# Mutational analysis of an antibody Fv against the J domain of *S. pombe* C3E7.11c

The most distinctive residue of this site is a histidine, the first residue of the His-Pro-Asp motif through which J domains stimulate their Hsp70 partners. The target is the J domain of the uncharacterized protein C3E7.11c from *Schizosaccharomyces pombe*, and the binder is an antibody Fv. All structures here are models, and every stated effect on binding comes from a computed interface score, not from an experiment. Whether any of these designs binds in reality is unknown.

Target sequence: DYYDILNISVDADGDTIKKSYRRLAILYHPDKNRENPEAAREKFQKLAEAYQVLSDPKLREKYDKLG

Starting Fv, heavy and light chains: VH: EVQLQESGPGLVKPSETLSLTCTVSGDSVTAISWNWIRQPPGRALEWMGYIRNDGVTRYSLSLRSRITISRDTSKNQYSLRLSSVTAADTAMYYCALEDLLRTALDYWGQGTTVTVSS VL: DIVLTQSPSSLSASVGDRVTITCRASESVDDDDDYVIHWFQQKPGKAPKLLIYLYSILGSGVPSRFSGSGSGTDFTLTISSLQPEDFATYYCQQDNGKIYTFGQGTKLEIK

In silico complex, binder last:
Amino acid sequence: DYYDILNISVDADGDTIKKSYRRLAILYHPDKNRENPEAAREKFQKLAEAYQVLSDPKLREKYDKLG
Amino acid sequence: EVQLQESGPGLVKPSETLSLTCTVSGDSVTAISWNWIRQPPGRALEWMGYIRNDGVTRYSLSLRSRITISRDTSKNQYSLRLSSVTAADTAMYYCALEDLLRTALDYWGQGTTVTVSS
Amino acid sequence: DIVLTQSPSSLSASVGDRVTITCRASESVDDDDDYVIHWFQQKPGKAPKLLIYLYSILGSGVPSRFSGSGSGTDFTLTISSLQPEDFATYYCQQDNGKIYTFGQGTKLEIK
């Protein structure tokens, strides 16, 4: 799930969510992984999706309700 | 795409309150924090503060006692109030938005000049 | 607050030159902190433009002649072959996940 993707607890606040996203985005950015850019791009897309949902209070509430 | 425009009085008297509004048009769902930055003539950029989508405000230490940033989601606007102004507050004032995925100030208004003078 | 000191404060260079601008932070920006560096370009009378974010990632539409690097307290912006449109003032900016600070700027002029 998105909490696992960002390596954060389900009760993480917005600062924690942003901190984890930035650390992981730096690690998996395609520019930093030129030897296997497709794998890096796939991981980065998953990070971005998780962050988009969990960083928006309304989207996060809907996500948490659907389980 | 996101468009920002600053508006407000260009002249403010000393000791009064400087008040500016930033009108945001376009897709603001991609922004996470709503910022004010100023630049005195010929000088460096100075971050003043922001309000986040979750309502949290953060202000620079030097301005914290005089600054308020608020957001009106019904009008897609956010505002700056800076109390007890002096000539040192004369500057170009920019509004700027933090892009969600870059986590950086990617969207800027054109700026508006405010002069503090009698 | 973290203080960012840029070097040089100004410089003159010719088209085609390699230019390096440095930014020194008063505190280290380690991986365990949410402290990152971004770079902005500002031309006279214009708003700043995001050039590099998260240390080294190019902003949208930014030419590959721009690059960013650094760690700890020392960060650099490099322009590999200066073009006429690159004459501007450059700012580094720290972002610790809570507040932001700009460096004092580096003005790049035509020699």

Residues are numbered sequentially along each chain. The motif histidine is target His29, which lies in a loop beside a helical surface rich in lysine and arginine. In the starting model, heavy Arg52 and Arg58 form salt bridges with target Asp15, heavy Glu98 pairs with Lys18, and light Asp95 pairs with Arg22. Heavy Leu100 and Leu101 cover Ala48, Tyr51 and Gln52, while light-chain CDR-L2 lies over Ile26 and His29. Each mutant below is compared with the parent, meaning the best design so far.

## 1. Heavy I32S/L100P

Heavy Ile32, in CDR-H1, makes only marginal contact with target Tyr51. Heavy Leu100, in CDR-H3, packs against Tyr51 and Gln52. Predicted affinity for the target after I32S/L100P is reduced, and the parent is retained. Ser32 now rests on Tyr51, and Pro100 keeps both neighbors while its backbone gains a hydrogen bond to Tyr21. The listed contacts therefore do not explain the loss. Both new side chains are smaller and less greasy, which may contribute, but the two mutations cannot be separated.

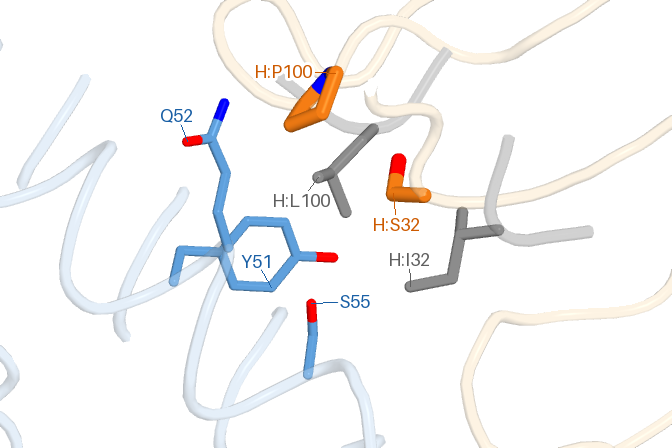
Close-up of heavy I32S/L100P, with the old side chains in gray, the new ones in orange and target residues Tyr51, Gln52 and Ser55 in blue. The close-ups each come from a single predicted structure, whose polar contacts are dashed; only those that persist from model to model count as bonds in the text.

## 2. Light I57M

Light Ile57, in CDR-L2, packs on target His29. I57M is predicted to be binding-neutral, so the parent is unchanged. Met57 stays on His29 and also reaches Ile26. Elsewhere, light Asp95 gains a salt bridge with Lys18, while heavy Thr103 loses its packing on that lysine. One nonpolar side chain replaces another here, which probably explains the small effect.

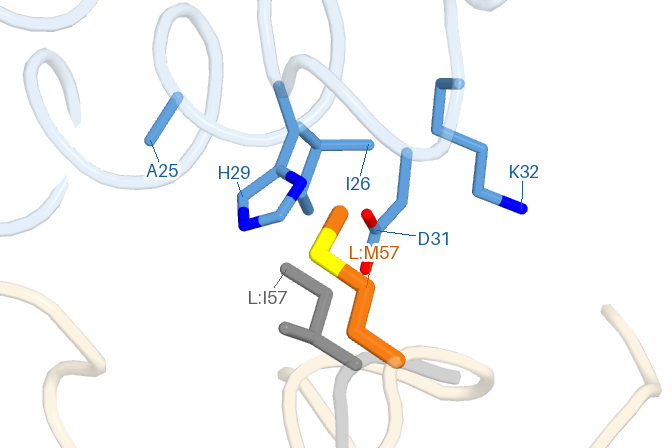
Close-up of light I57M near target residues Ala25, Ile26, His29, Asp31 and Lys32.

## 3. Heavy D54G

Heavy Asp54, in CDR-H2, lies at the edge of the interface, just within reach of target Pro57. Relative to the parent, the D54G mutant is predicted to be far worse, and it is not carried forward. Gly54 is still only just within reach of Pro57, but the whole pose shifts. The backbone hydrogen bond to Tyr21 passes from heavy Leu101 to Leu100, and light Tyr55 leaves Ile26. Glycine has neither side chain nor charge, and either absence may matter, although the local contact does not show how.

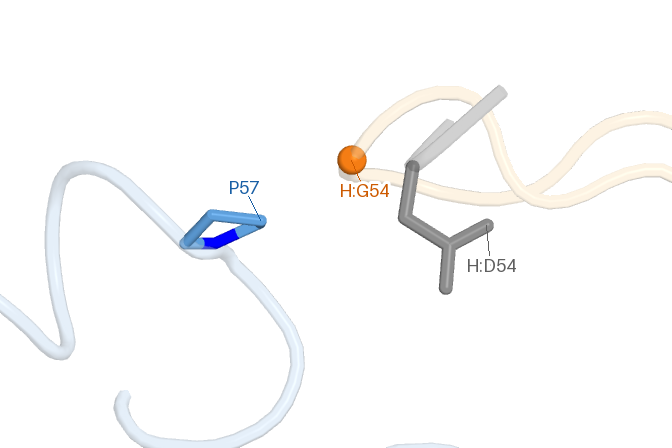
Close-up of heavy D54G near target residue Pro57.

## 4. Light Y53F

Light Tyr53 is a framework residue that just brushes target His29. Predicted affinity for the target after Y53F is unchanged, and the parent stays in place. Phe53 keeps no lasting contact with the target. The mutation removes only a hydroxyl group, which apparently contributes little at this margin.

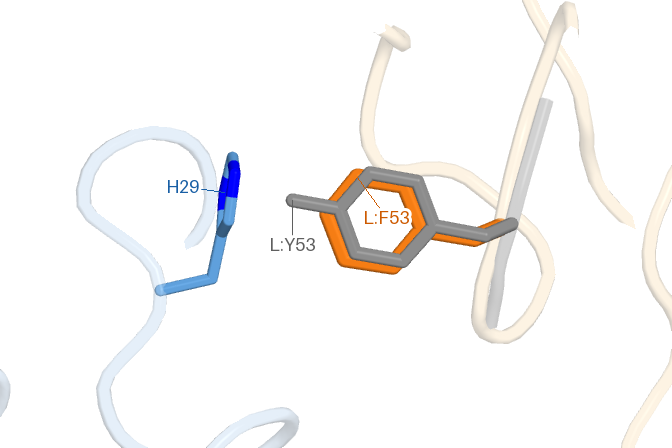
Close-up of light Y53F near target residue His29.

## 5. Light D31E

Light Asp31, in CDR-L1, has no lasting contact with the target. D31E is predicted to be binding-neutral, and the parent is kept. Glu31 makes no contact either. The charge is the same and the side chain only slightly longer, so a negligible effect is unsurprising.

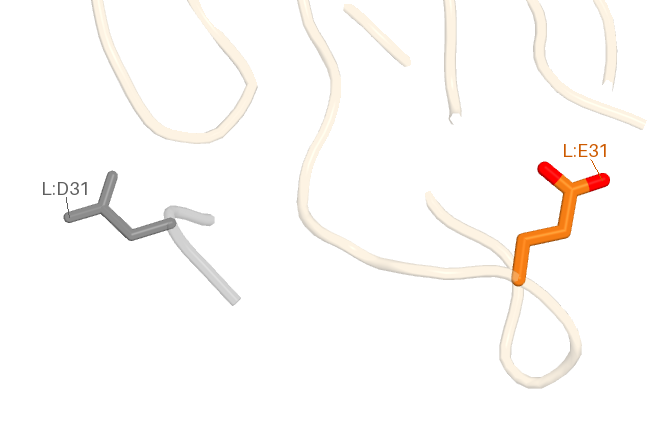
Close-up of light D31E, with the old binder laid onto the new pose and no target residue close enough to be drawn.

## 6. Heavy R58Y

Heavy Arg58, in CDR-H2, forms a salt bridge with target Asp15. Relative to the parent, the R58Y mutant is predicted to be worse, and the parent is retained. Tyr58 still reaches Asp15, but through a hydrogen bond, and the pose shifts. The backbone hydrogen bond from heavy Leu101 to Tyr21 is lost, as is the packing of light Tyr55 on Ile26. Exchanging a positive charge for a neutral phenol beside an acidic residue is a likely part of the cost.

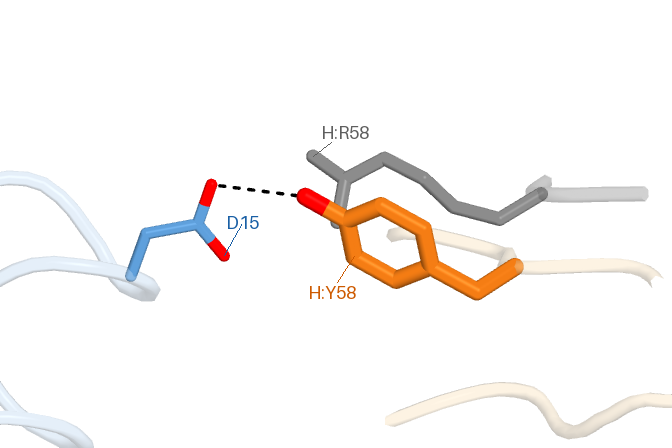
Close-up of heavy R58Y near target residue Asp15.

## 7. Heavy R58K with light D31M

The same heavy Arg58, bound to target Asp15, becomes lysine, while light Asp31, which touches nothing, becomes methionine. Predicted affinity for the target after this double mutation is strongly reduced, and the parent is unchanged. Lys58 preserves the salt bridge with Asp15, and Met31 remains without contact. The contacts thus leave the large loss unexplained. Positive charge at heavy 58 may not be enough without arginine's larger, more polar head group, but the methionine could equally be responsible.

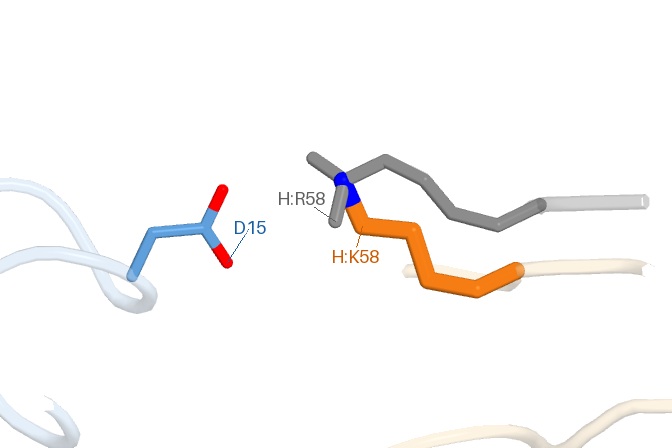
Close-up of heavy R58K near target residue Asp15.

## 8. Light D32E

Light Asp32, in CDR-L1, makes a hydrogen bond to target Lys19 through its backbone. D32E is predicted to be binding-neutral, and the parent is kept. Glu32 remains near Lys19 but no longer makes that bond. The acidic charge is preserved, and the lost hydrogen bond seems to carry little weight.

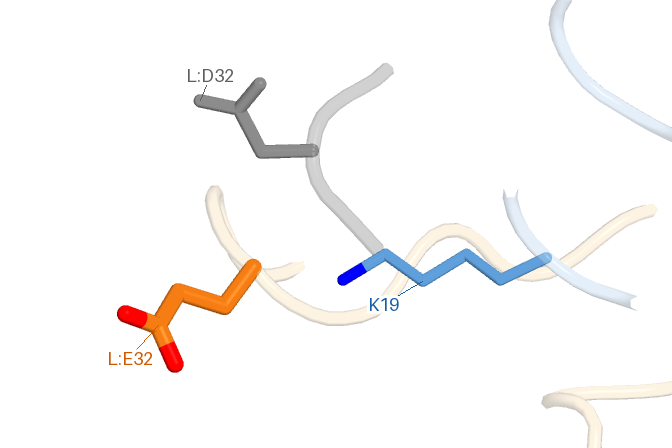
Close-up of light D32E near target residue Lys19, with the old binder laid onto the new pose.

## 9. Light Y55F/I57F

Both residues lie in CDR-L2: light Tyr55 packs on target Ile26, and light Ile57 on His29. Relative to the parent, the Y55F/I57F mutant is predicted to be better, and it becomes the new parent. Phe55 stays on Ile26, while Phe57 spreads over Ile26, His29, Asp31 and Lys32. Light Ser56 loses its hydrogen bond to Lys32, and heavy Asp54 now packs on Pro57. The broad aromatic ring at light 57 is a plausible source of the gain, though the pair was not tested separately.

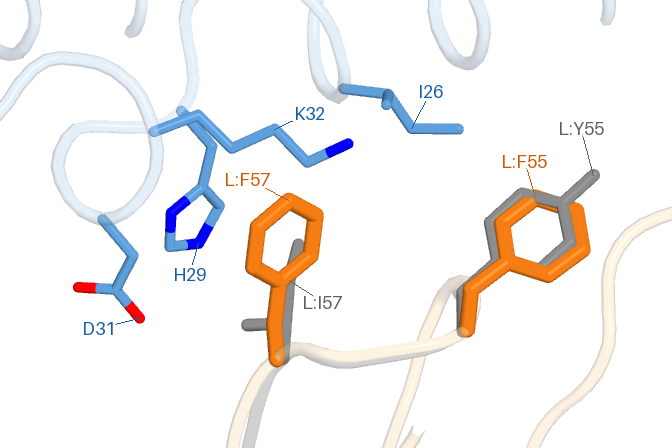
Close-up of light Y55F/I57F near target residues Ile26, His29, Asp31 and Lys32.

## 10. Light I99T

Light Ile99, in CDR-L3, has no lasting contact with the target. Predicted affinity for the target after I99T is unchanged, and the parent stays in place. Thr99 is equally remote. The side chain of heavy Asn53 gains a hydrogen bond to the backbone of Ser55, without visible benefit. A change of polarity this far from the target appears to matter little.

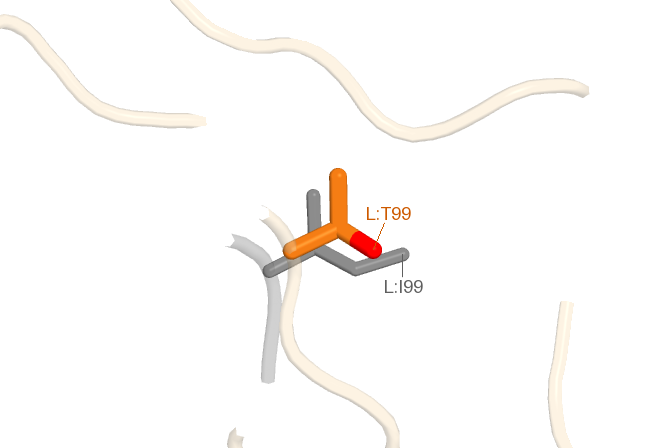
Close-up of light I99T, with no target residue close enough to be drawn.

## 11. Heavy D54P/L100V

In the current parent, heavy Asp54 packs on target Pro57, and heavy Leu100 packs on Tyr51 and Gln52. D54P/L100V is predicted to be a loss for binding, and the parent is retained. Pro54 still packs on Pro57, but Val100 touches only Tyr51. Heavy Arg52 also leaves Gly14 and comes close to the like-charged Lys18. The smaller valine and the missing aspartate charge could each contribute, and the data do not divide the blame.

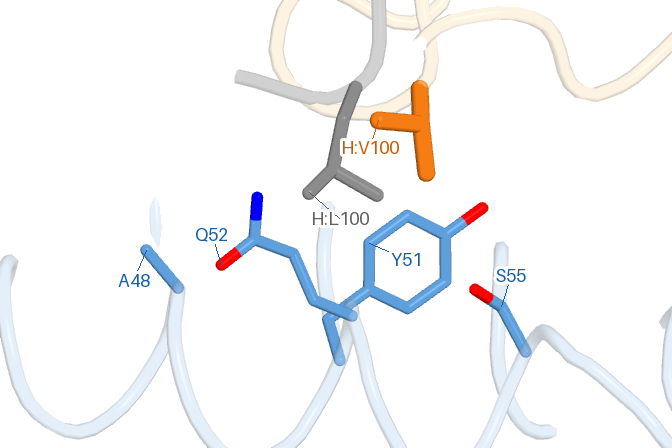
Close-up of heavy L100V near target residues Ala48, Tyr51, Gln52 and Ser55.

## 12. Heavy I32R

Heavy Ile32, in CDR-H1, packs on target Lys18 and Tyr51 in the current parent. Relative to that parent, the I32R mutant is predicted to be better, and it becomes the new parent. The side chain of Arg32 hydrogen-bonds to the backbone of Gly14 and to Tyr51, and it still packs on Lys18 despite the like charge. The longer, polar side chain probably gains more from these hydrogen bonds than it loses to repulsion.

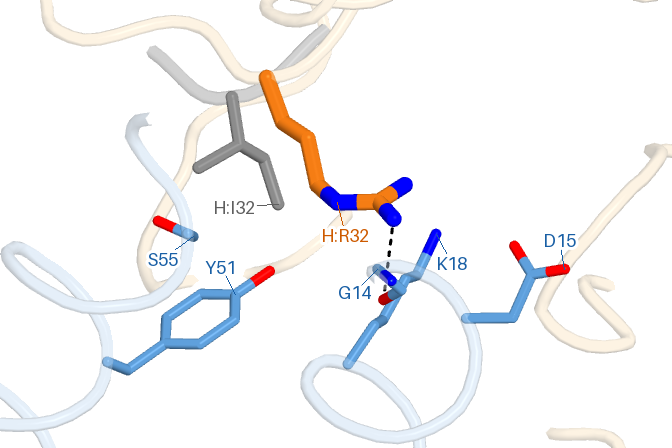
Close-up of heavy I32R near target residues Gly14, Asp15, Lys18, Tyr51 and Ser55.

## 13. Heavy E98Q with light F57N

Heavy Glu98, in CDR-H3, forms a salt bridge with target Lys18, and light Phe57 packs on Ile26, His29 and Lys32. Predicted affinity for the target after this double mutation is strongly reduced, and the parent is unchanged. Gln98 merely comes near Lys18, while Asn57 hydrogen-bonds to His29 and packs on it alone. Heavy Arg32 gains a salt bridge with Asp15, which does not rescue the mutant. The lost charge and the lost aromatic surface are both likely costs, in unknown proportion.

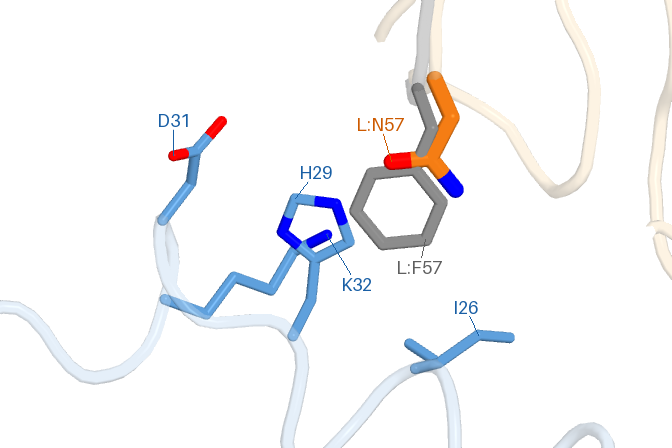
Close-up of light F57N near target residues Ile26, His29, Asp31 and Lys32.

## 14. Heavy L101V with light L54H

Heavy Leu101, in CDR-H3, packs on target Ala48 and Gln52 and hydrogen-bonds to Tyr21 through its backbone. Light Leu54, in CDR-L2, packs on Arg22 and Ile26. This double mutation is predicted to be a loss for binding, and the parent is kept. Val101 keeps the backbone bond but packs on Phe44 instead, while His54 holds both of its neighbors. Valine's smaller size and histidine's polarity beside Ile26 are both possible causes.

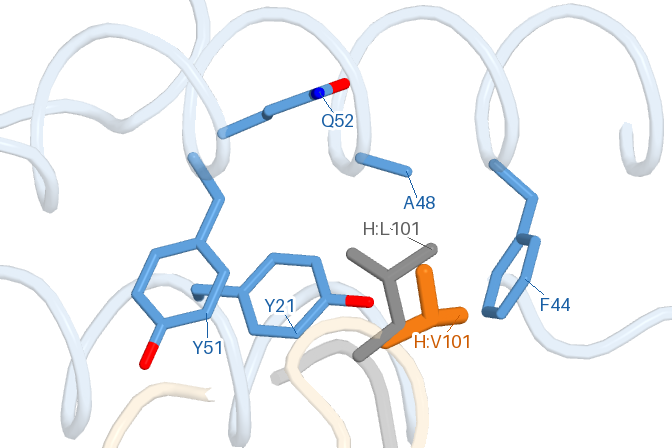
Close-up of heavy L101V near target residues Tyr21, Phe44, Ala48, Tyr51 and Gln52.

## 15. Heavy A31R

Heavy Ala31, in CDR-H1, has no lasting contact with the target. Relative to the parent, the A31R mutant is predicted to be equivalent, and the parent stays as it was. Arg31 finds no partner either, so its added charge and length probably go unused.

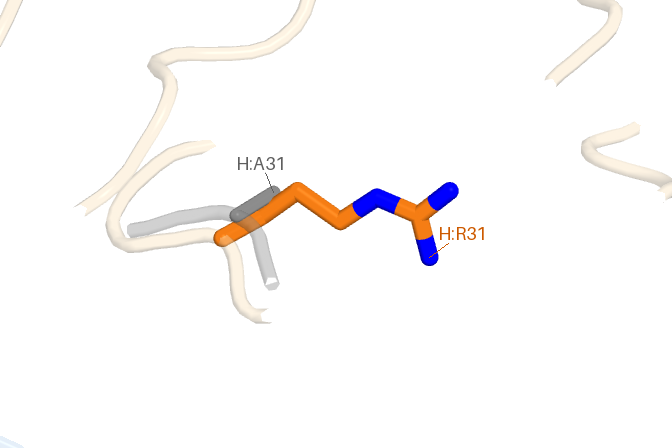
Close-up of heavy A31R, with no target residue close enough to be drawn.

## The best design

The best design is the heavy I32R mutant, which also carries light Y55F/I57F. It is predicted to be far better than the starting Fv, and its modelled interface is confident.

Final Fv, heavy and light chains: VH: EVQLQESGPGLVKPSETLSLTCTVSGDSVTARSWNWIRQPPGRALEWMGYIRNDGVTRYSLSLRSRITISRDTSKNQYSLRLSSVTAADTAMYYCALEDLLRTALDYWGQGTTVTVSS VL: DIVLTQSPSSLSASVGDRVTITCRASESVDDDDDYVIHWFQQKPGKAPKLLIYLFSFLGSGVPSRFSGSGSGTDFTLTISSLQPEDFATYYCQQDNGKIYTFGQGTKLEIK

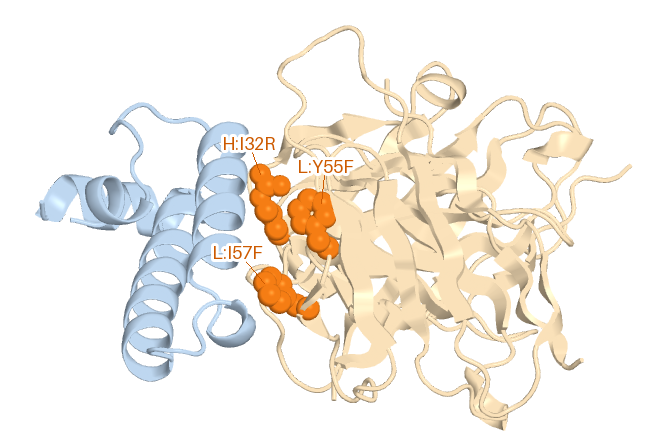
The whole final complex, with the target in pale blue, the binder in pale orange and the side chains that differ from the start as orange spheres.

## What this target wants from a binder

The predictions favor a binder that matches the charges of the helical surface and covers its nonpolar patches. Opposite target Asp15, they favor arginine at heavy 58: tyrosine is worse there, and lysine also fares badly, though only in a double mutant. Heavy Arg52 supports the same contact but was never varied. Acidic side chains suit Lys18 and Arg22, where heavy Glu98 and light Asp95 sit. Neutralizing Glu98 accompanies a large loss, but light F57N shares in that result.

At heavy 32, a long side chain able to hydrogen-bond to Gly14 and Tyr51 is the best-supported choice, since I32R was tested alone. Light 57 appears to want a broad nonpolar surface over Ile26 and His29: methionine merely matches isoleucine, phenylalanine appears in a better pair, and asparagine in a much worse one. Leucine at heavy 100, heavy 101 and light 54 seems worth keeping, although every replacement there was tested in combination.

Heavy Asp54 is best left alone, because glycine is costly there and proline belongs to a losing pair. Light 31, 32, 53 and 99 and heavy 31 tolerate the single mutations tried, so they offer little leverage. A retained contact is no guarantee either: several predicted losses keep the very contact that seemed to matter.